The chemical problem at this site is to cover exposed hydrocarbon while accommodating the charged and polar groups set among it, on a surface of helices and flanking loops. The target is an ArsR family transcriptional regulator, possibly just one domain of it, from an unclassified Boseongicola.

Target: MSSIKQLQRADARLVILRVLSQDRGYSANHRILRISIDQLAAITLNDDQVKEHLSWLEDRGAVTTDSVPPFTLAKLTDYGLSLAEGHATLDGVSRPRPDQL

Starting nanobody: EVQLQASGGGLVQAGGSLRLSCAASGRTFSRSDFAWFRQAPGKEREFVTAILGYSGRTSYTDSVKGRFTISRDNAKNTVYLEMNSLKPEDTAVYYCATDNGTRPRYDIDGNDPAYWGQGTQVTVSS

Here is the predicted structure of the unmutated complex.
Amino acid sequence: MSSIKQLQRADARLVILRVLSQDRGYSANHRILRISIDQLAAITLNDDQVKEHLSWLEDRGAVTTDSVPPFTLAKLTDYGLSLAEGHATLDGVSRPRPDQL
Amino acid sequence: EVQLQASGGGLVQAGGSLRLSCAASGRTFSRSDFAWFRQAPGKEREFVTAILGYSGRTSYTDSVKGRFTISRDNAKNTVYLEMNSLKPEDTAVYYCATDNGTRPRYDIDGNDPAYWGQGTQVTVSS
Repeated sequence: MSSIKQLQRADARLVILRVLSQDRGYSANHRILRISIDQLAAITLNDDQVKEHLSWLEDRGAVTTDSVPPFTLAKLTDYGLSLAEGHATLDGVSRPRPDQL
Repeated sequence: EVQLQASGGGLVQAGGSLRLSCAASGRTFSRSDFAWFRQAPGKEREFVTAILGYSGRTSYTDSVKGRFTISRDNAKNTVYLEMNSLKPEDTAVYYCATDNGTRPRYDIDGNDPAYWGQGTQVTVSS
């Protein structure tokens, strides 16, 4: 029943959190995140799809976003960091593998 | 450009087993998502299973859960489908597919993956 689409969404969201967690300022714009999702997970998204993932994560407290046109800037929260490090779980976000930590 | 070659089909009696292989070419194999689809005569192609490149997560359609296992061997650029406890209703042409092309695509479910392999016939007699 579960479509591969839901798993790909969960992987894309984990990539976002992992990239933010490894940035010195815990932040990145949506264009960088789009490139990272493609490079790390081979998932090709457009800008609106990346922004949809950021909104989904923000609604659940994993990131905050700020609109600085033409960019959306995302910043990791403490909860988002715990997800990125595998210390917490959220339905709709993949868990990191041990070798990714 | 990605090329996929599915093989390993054949005729097997109900309760039997088969292993399908899908050889892939491409630089991003280890990061790519792969799926198996099947199409029985007179029916639309349906999703069977997938394996994600980034997380390693798998998904199975309900009718094959517990009987089929998808796996990958990154060293050989090959995706496998182990099919056990086969039933006559598993009879179909099986296709492998991936979405690691250059076009914007979010997933590989449904009828429009970026790349498809040739199918391999699986026939399960009762």

Nothing here is measured: the structures are computed, and every binding outcome is inferred from them. Residues are numbered sequentially along each chain, not by an antibody scheme. Each round mutates the incumbent, the best nanobody so far, and is judged against it.

## Round 1

Q: In which direction does Asp33→Ile push predicted binding?

A: Upward, and this variant becomes the incumbent. In CDR1, Asp33 hydrogen-bonds to target Gln8 but lies near another negative charge, target Asp11. Isoleucine gives up the bond, keeps touching Gln8 and adds packing against target Ile4, which framework Phe37 now reaches too. Relieving repulsion and covering hydrocarbon probably outweigh the lost bond.

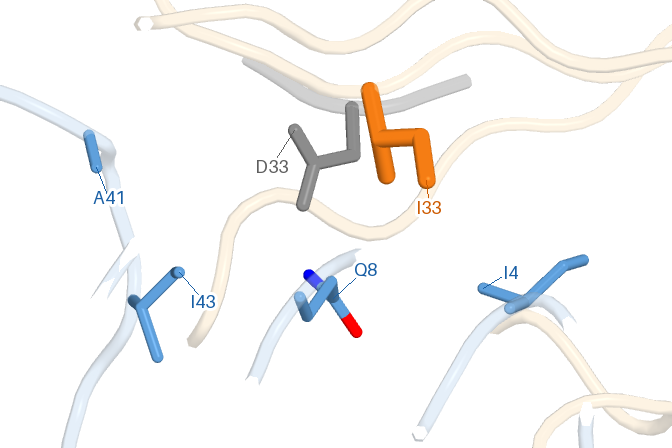
Asp33→Ile, with the old side chain gray, the new one orange and target residues, including Ile4 and Gln8, blue. Each close-up shows one of several predicted models, with close polar atoms joined by dashes; a bond that most other predictions lack is treated as absent in the text.

## Round 2

Q: Would the Leu52→Phe + Tyr106→Gly variant be expected to bind less well than the incumbent?

A: Yes, far less well, with no reliable pose predicted. In the incumbent, CDR2's Leu52 rests against target Leu7 and Asp11, while CDR3's Tyr106 only grazes the target. A rigid ring may crowd position 52, or glycine may loosen CDR3; the pair cannot tell us which.

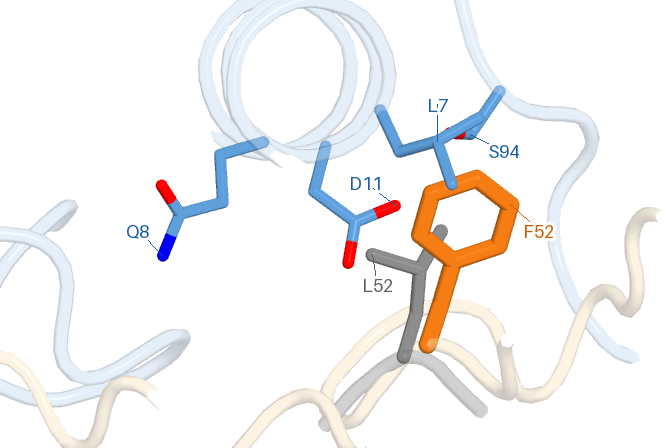
Leu52→Phe beside target Leu7, Gln8, Asp11 and Ser94.

## Round 3

Q: Would Thr102→Ser + Asn111→Asp be preferred over the incumbent for engaging the target?

A: Yes, it is predicted to bind better, and both CDR3 mutations are kept. Position 102 skims target Thr44 before and after. Asn111 hardly reaches target Met1 and Ser2, whereas Asp111 settles against Ser3. A carboxylate may suit the partial positive charge at the start of this target helix, though neither mutation is tested alone.

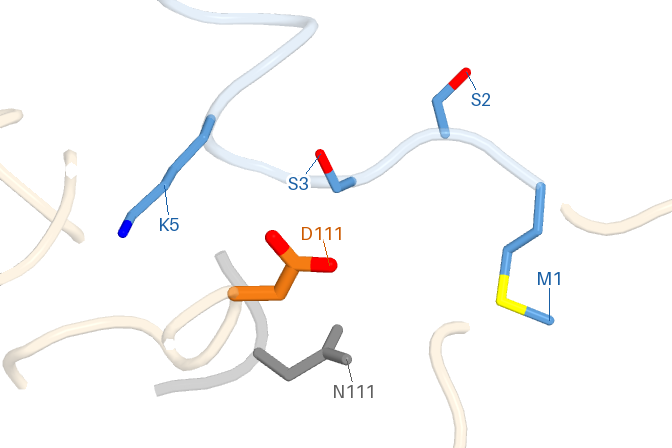
Asn111→Asp near target Met1, Ser2, Ser3 and Lys5.

## Round 4

Q: Does the Leu52→Ser + Arg103→Asn variant hold the target more tightly in the model?

A: Seemingly yes, and both mutations join the incumbent. Ser52 replaces leucine's packing against target Leu7 and Asp11 with a hydrogen bond to Asp11, and binder Ser55 gains one to target Ser94. A hydroxyl plausibly suits the carboxylate better than hydrocarbon does. CDR3's position 103 goes from brushing target Gln49 to no lasting contact, but it may still contribute.

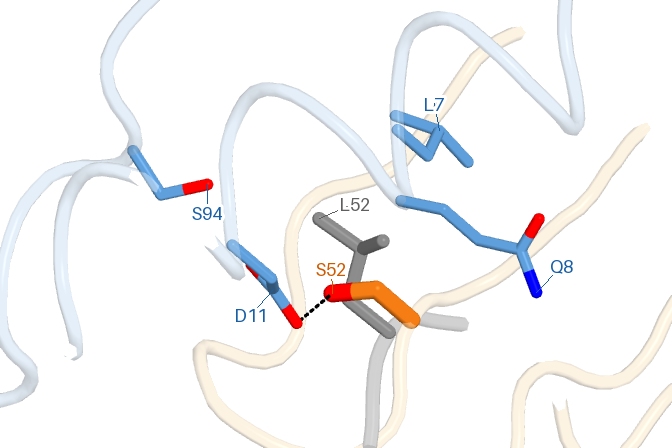
Leu52→Ser among target Leu7, Gln8, Asp11 and Ser94.

## Round 5

Q: Which way does Ala50→Met + Asp99→Asn move predicted binding?

A: Sharply downward, so the incumbent stands. Both positions start with only glancing contacts. Met50 in CDR2 now presses on target Ser3, Ile4 and Leu7, and Asn99 in CDR3 hydrogen-bonds to target Gln8. However, binder Ile33 loses target Ile4, and the backbones of binder Tyr54 and Ser55 lose their bonds to target Asp11. The new contacts may come at the price of displacing better ones.

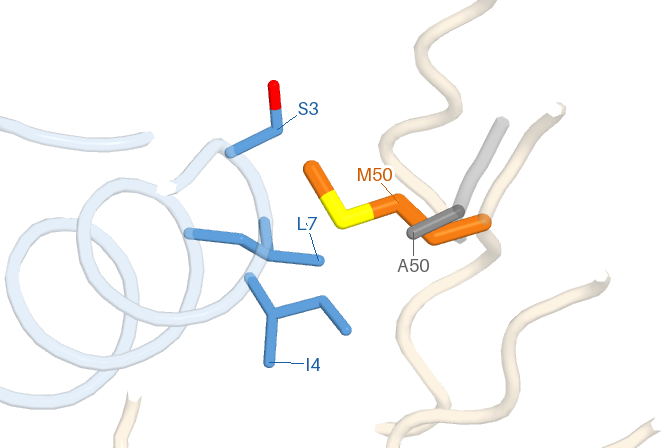
Ala50→Met beside target Ser3, Ile4 and Leu7.

## Round 6

Q: Is the Ile33→Val + Gly110→Val variant predicted to bind less well than the incumbent?

A: No, about as well, and the incumbent stays. Val33 lets go of target Leu7, which Ile33 reaches in the incumbent, but retains Ile4 and Gln8. Position 110 in CDR3 remains at the fringe near target Ser2. A smaller branched hydrocarbon appears adequate at 33.

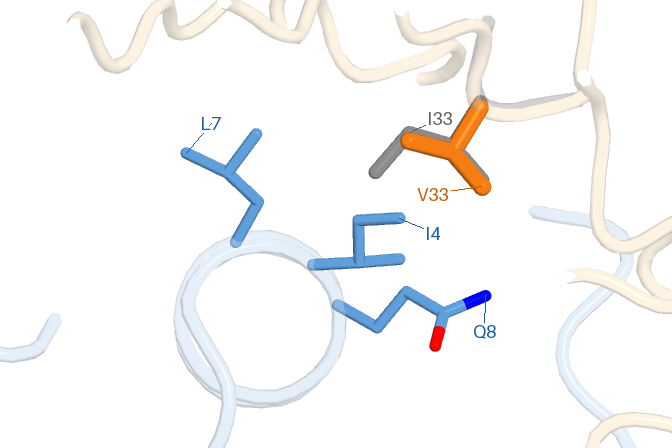
Ile33→Val with target Ile4, Leu7 and Gln8.

## Round 7

Q: Would the prediction favor Ile33→Asp over the incumbent?

A: No, the incumbent is predicted to bind better. Aspartate regains its hydrogen bond to target Gln8, but abandons Ile4 and Leu7 and again sits near the like charge of Asp11. Binder Phe37 also loses target Ile4. A new salt bridge from binder Asp99 to target Lys5 does not make up the difference, which supports keeping position 33 nonpolar.

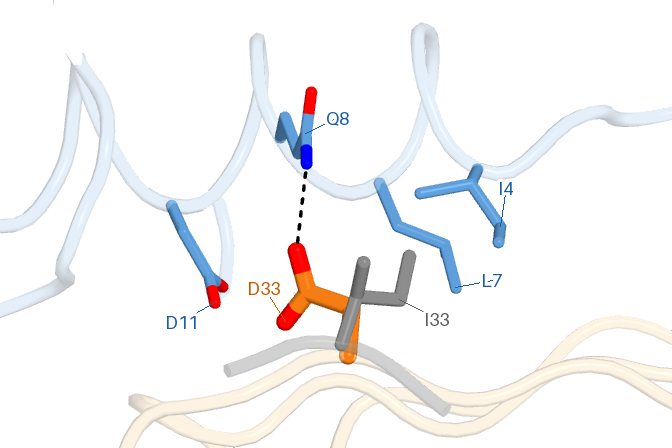
Ile33→Asp near target Ile4, Leu7, Gln8 and Asp11.

## Round 8

Q: Does Tyr54→Leu + Asp111→Glu give a tighter modelled hold?

A: Seemingly not; the grip loosens greatly, and the pair is dropped. CDR2's Tyr54 lies across target Asp11, Leu14, Val15, Leu40 and Ala41, and leucine keeps only Asp11 of these. Glu111 still bonds to target Ser2 but lacks the hydrogen bond that the incumbent's Asp111 makes to the backbone of Ile4. Uncovering the nonpolar patch is probably costly, though both mutations may matter.

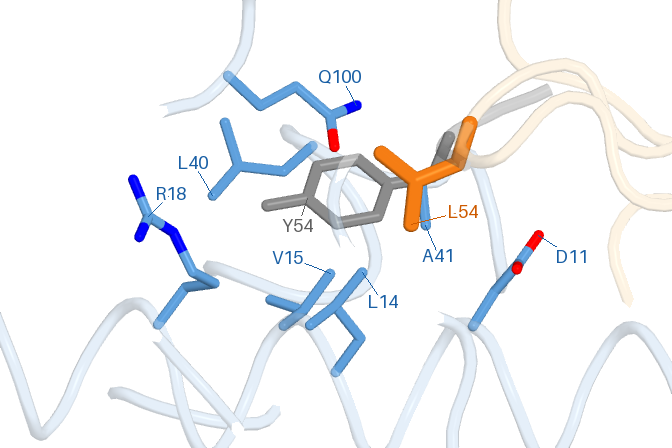
Tyr54→Leu facing target Asp11, Leu14, Val15, Leu40 and Ala41.

## Round 9

Q: In which direction does Ser55→Tyr push predicted binding?

A: Steeply downward, with no dependable pose, so serine stays. Ser55 in CDR2 hydrogen-bonds to target Asp11 through both backbone and side chain, and also bonds to target Ser94. Tyrosine has a hydroxyl too, but carries it at the end of a bulky ring, probably too far out to fit this network.

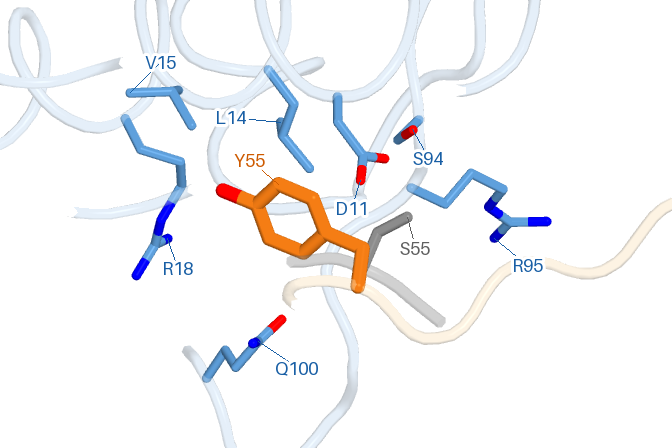
Ser55→Tyr amid target Asp11, Leu14, Arg18, Ser94 and Arg95.

## Round 10

Q: Would Ala35→Gly + Ala50→Gly be expected to bind less well than the incumbent?

A: No, about as well, which leaves the incumbent in place. Losing a methyl group reduces CDR1's position 35 to a light touch on target Ile4, and position 50 now only skims Leu7. In CDR3, a backbone bond to target Thr44 shifts from Gly101 to Asn100, and Asp99 bonds to target Gln8. The methyls may matter little, or these adjustments may compensate.

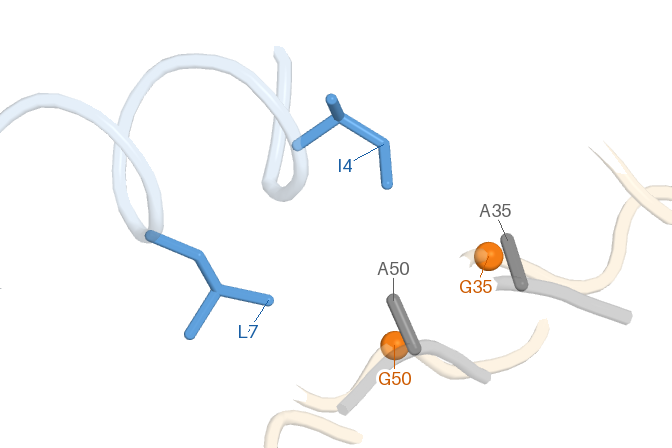
Ala35→Gly + Ala50→Gly next to target Ile4 and Leu7.

## Round 11

Q: Would Arg57→Thr be preferred over the incumbent for engaging the target?

A: No; neither is predicted to bind better, and arginine remains. Arg57 in CDR2 lies against target Leu7 and Ala10 and hydrogen-bonds to the backbone of Val93. Threonine keeps only the Leu7 contact, so arginine's reach and charge appear dispensable.

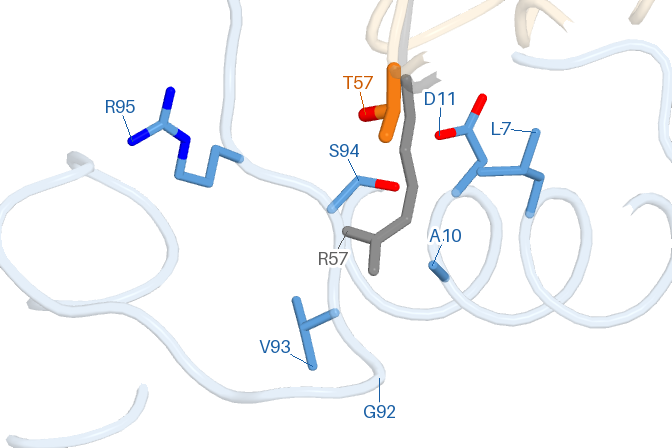
Arg57→Thr near target Leu7, Ala10 and Val93.

## Round 12

Q: Does the Arg31→Ser + Tyr54→Gly variant hold on more tightly in the model?

A: Seemingly not; its grip is far weaker, no convincing pose emerges, and it is discarded. In the incumbent, CDR1's Arg31 bonds to the backbone of target Gln39 and joins Tyr54 in covering target Leu40 and Ala41. Removing both large side chains presumably leaves that patch bare, although their separate shares are unknown.

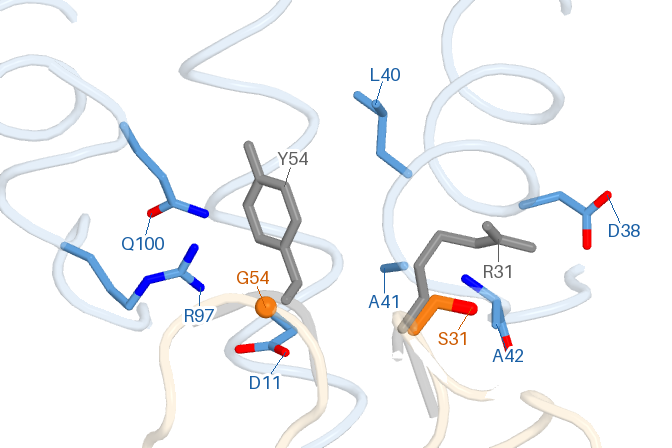
Arg31→Ser + Tyr54→Gly, laid onto the incumbent's pose, near target Asp11, Leu40, Ala41 and Arg97.

## Round 13

Q: Which way does Ile33→Val + Ser55→Asn move predicted binding?

A: Far downward, and the incumbent stands. Val33 again keeps target Ile4 and Gln8 while losing Leu7. Asn55 touches target Ser94 and bonds to the backbone of Arg95, but forfeits serine's hydrogen bonds to Asp11 and Ser94. Since Val33 is tolerated in round 6, suspicion falls on Asn55: being polar is apparently not enough here.

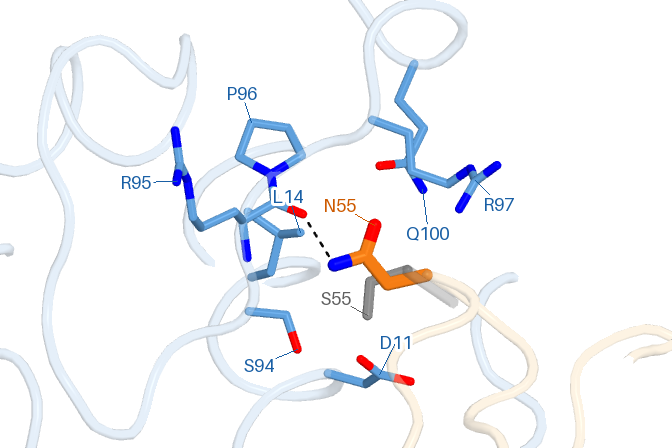
Ser55→Asn beside target Asp11, Ser94 and Arg95.

## Round 14

Q: Is Ser52→Asn + Asn100→Ser predicted to bind less well than the incumbent?

A: Yes, much less well, and without a trustworthy pose. The incumbent's Ser52 hydrogen-bonds to target Asp11, while CDR3's Asn100 just brushes target Ala42. Size alone is a poor explanation, since the similarly sized leucine permits a pose at 52. The amide may have the wrong geometry, or Asn100 may help shape its loop.

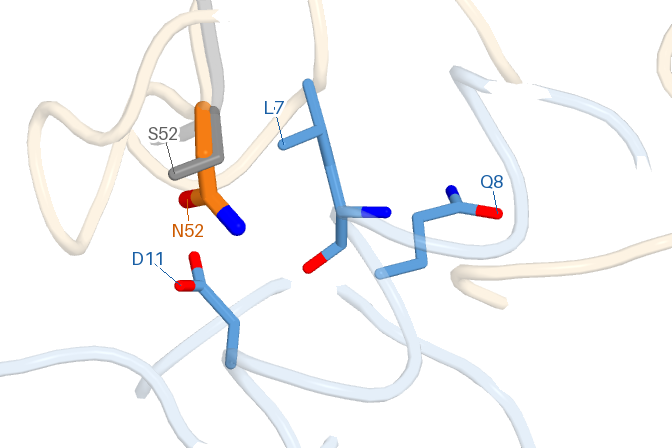
Ser52→Asn, laid onto the incumbent's pose, with target Leu7, Gln8 and Asp11.

## Round 15

Q: Would the prediction favor Ile33→Asp + Tyr54→Phe over the incumbent?

A: No, the incumbent is predicted to bind far better. Asp33 again trades nonpolar packing for a bond to target Gln8 and a like charge near Asp11. Phe54 covers the same residues as tyrosine, but the backbones at binder positions 54 and 55 lose their bonds to target Asp11. The drop exceeds that of Asp33 alone, hinting that tyrosine's hydroxyl matters, though the contacts show no direct role for it.

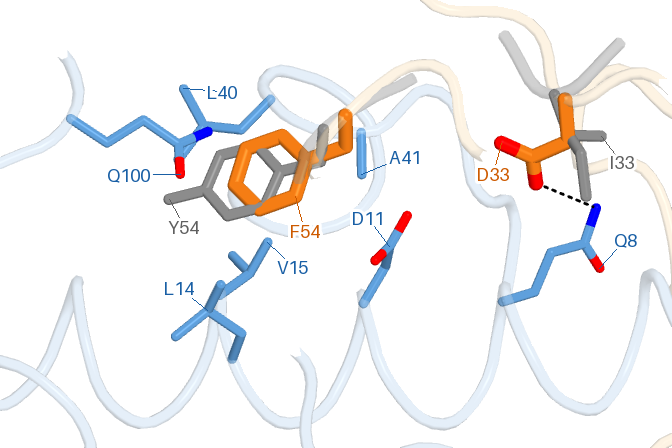
Ile33→Asp + Tyr54→Phe with target Gln8, Asp11, Leu14, Val15 and Leu40.

## Round 16

Q: Does Ser59→Pro + Tyr106→Phe give a tighter modelled hold?

A: Seemingly not; the grip loosens, and neither mutation is kept. Pro59 touches target Leu7 as serine does, and position 106 swaps packing on target Gln49 for a backbone hydrogen bond. Elsewhere, binder Arg31 leaves target Leu40 and Ala41, and binder Tyr54 loses its backbone bond to target Asp11. Proline may distort the strand leaving CDR2, but its effect is not isolated.

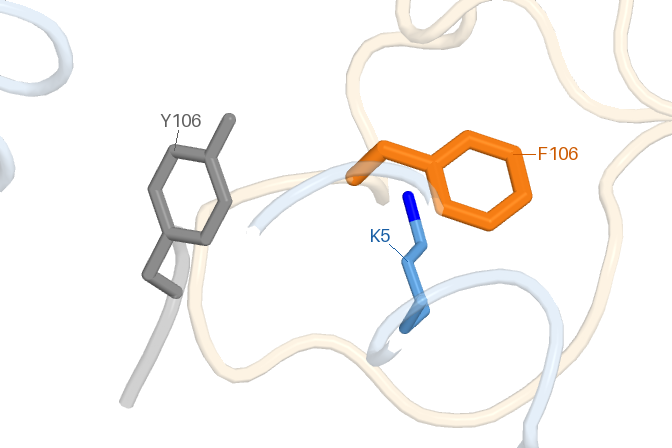
Tyr106→Phe, with the old binder laid onto the new pose, near target Lys5.

## Round 17

Q: In which direction does Ser32→Asn + Ala35→Gly push predicted binding?

A: Downward, so the incumbent stays. Position 32 in CDR1 grazes target Ala42 either way, while Gly35 loses alanine's steady contact with target Ile4. That may cost something, but Gly35 is tolerated alongside Gly50 in round 10, so the contacts leave the cause unsettled.

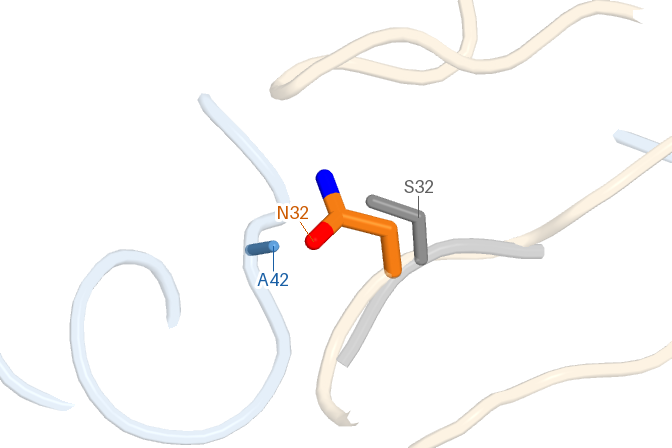
Ser32→Asn beside target Ala42.

## The resulting design

The best design is the incumbent from round 4, carrying Asp33→Ile + Leu52→Ser + Thr102→Ser + Arg103→Asn + Asn111→Asp. It is predicted to bind far better than the starting nanobody, with a confidently modelled interface.

Final nanobody: EVQLQASGGGLVQAGGSLRLSCAASGRTFSRSIFAWFRQAPGKEREFVTAISGYSGRTSYTDSVKGRFTISRDNAKNTVYLEMNSLKPEDTAVYYCATDNGSNPRYDIDGDDPAYWGQGTQVTVSS

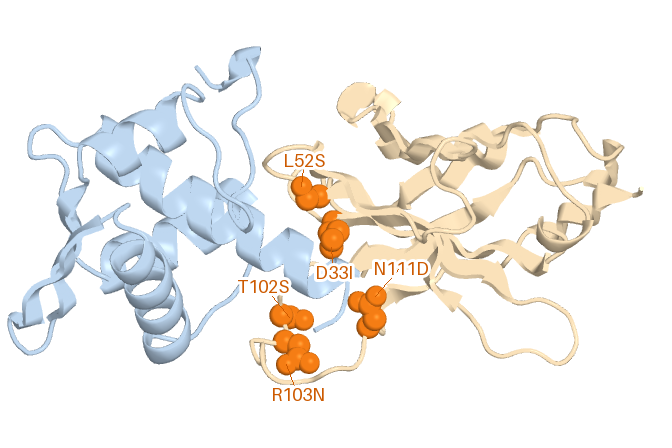
The final complex, with the target pale blue, the binder pale orange and side chains that differ from the start as orange spheres.

## What this target wants

The predictions favor nonpolar cover for target Ile4 and Leu7. Binder position 33 suits a branched hydrocarbon, isoleucine or apparently valine, with Ala35, Phe37, Phe47 and Pro113 also gathered around target Ile4. They favor small hydroxyl side chains around target Asp11, supplied by binder Ser52 and Ser55, with the clearest evidence at 55.

They also favor tyrosine at binder position 54, spanning target Leu14, Val15, Leu40 and Ala41 with Arg31 alongside, although every replacement of either comes paired with another mutation. Binder Asp111 appears to suit the start of the target's first helix, while positions 57 and 110 look permissive.

The predictions argue against a negative charge at 33, a ring or amide at 55 and, less certainly, a ring or amide at 52, added bulk at 50 or proline at 59. New contacts deserve suspicion when they cost the CDR2 backbone its hydrogen bonds to target Asp11.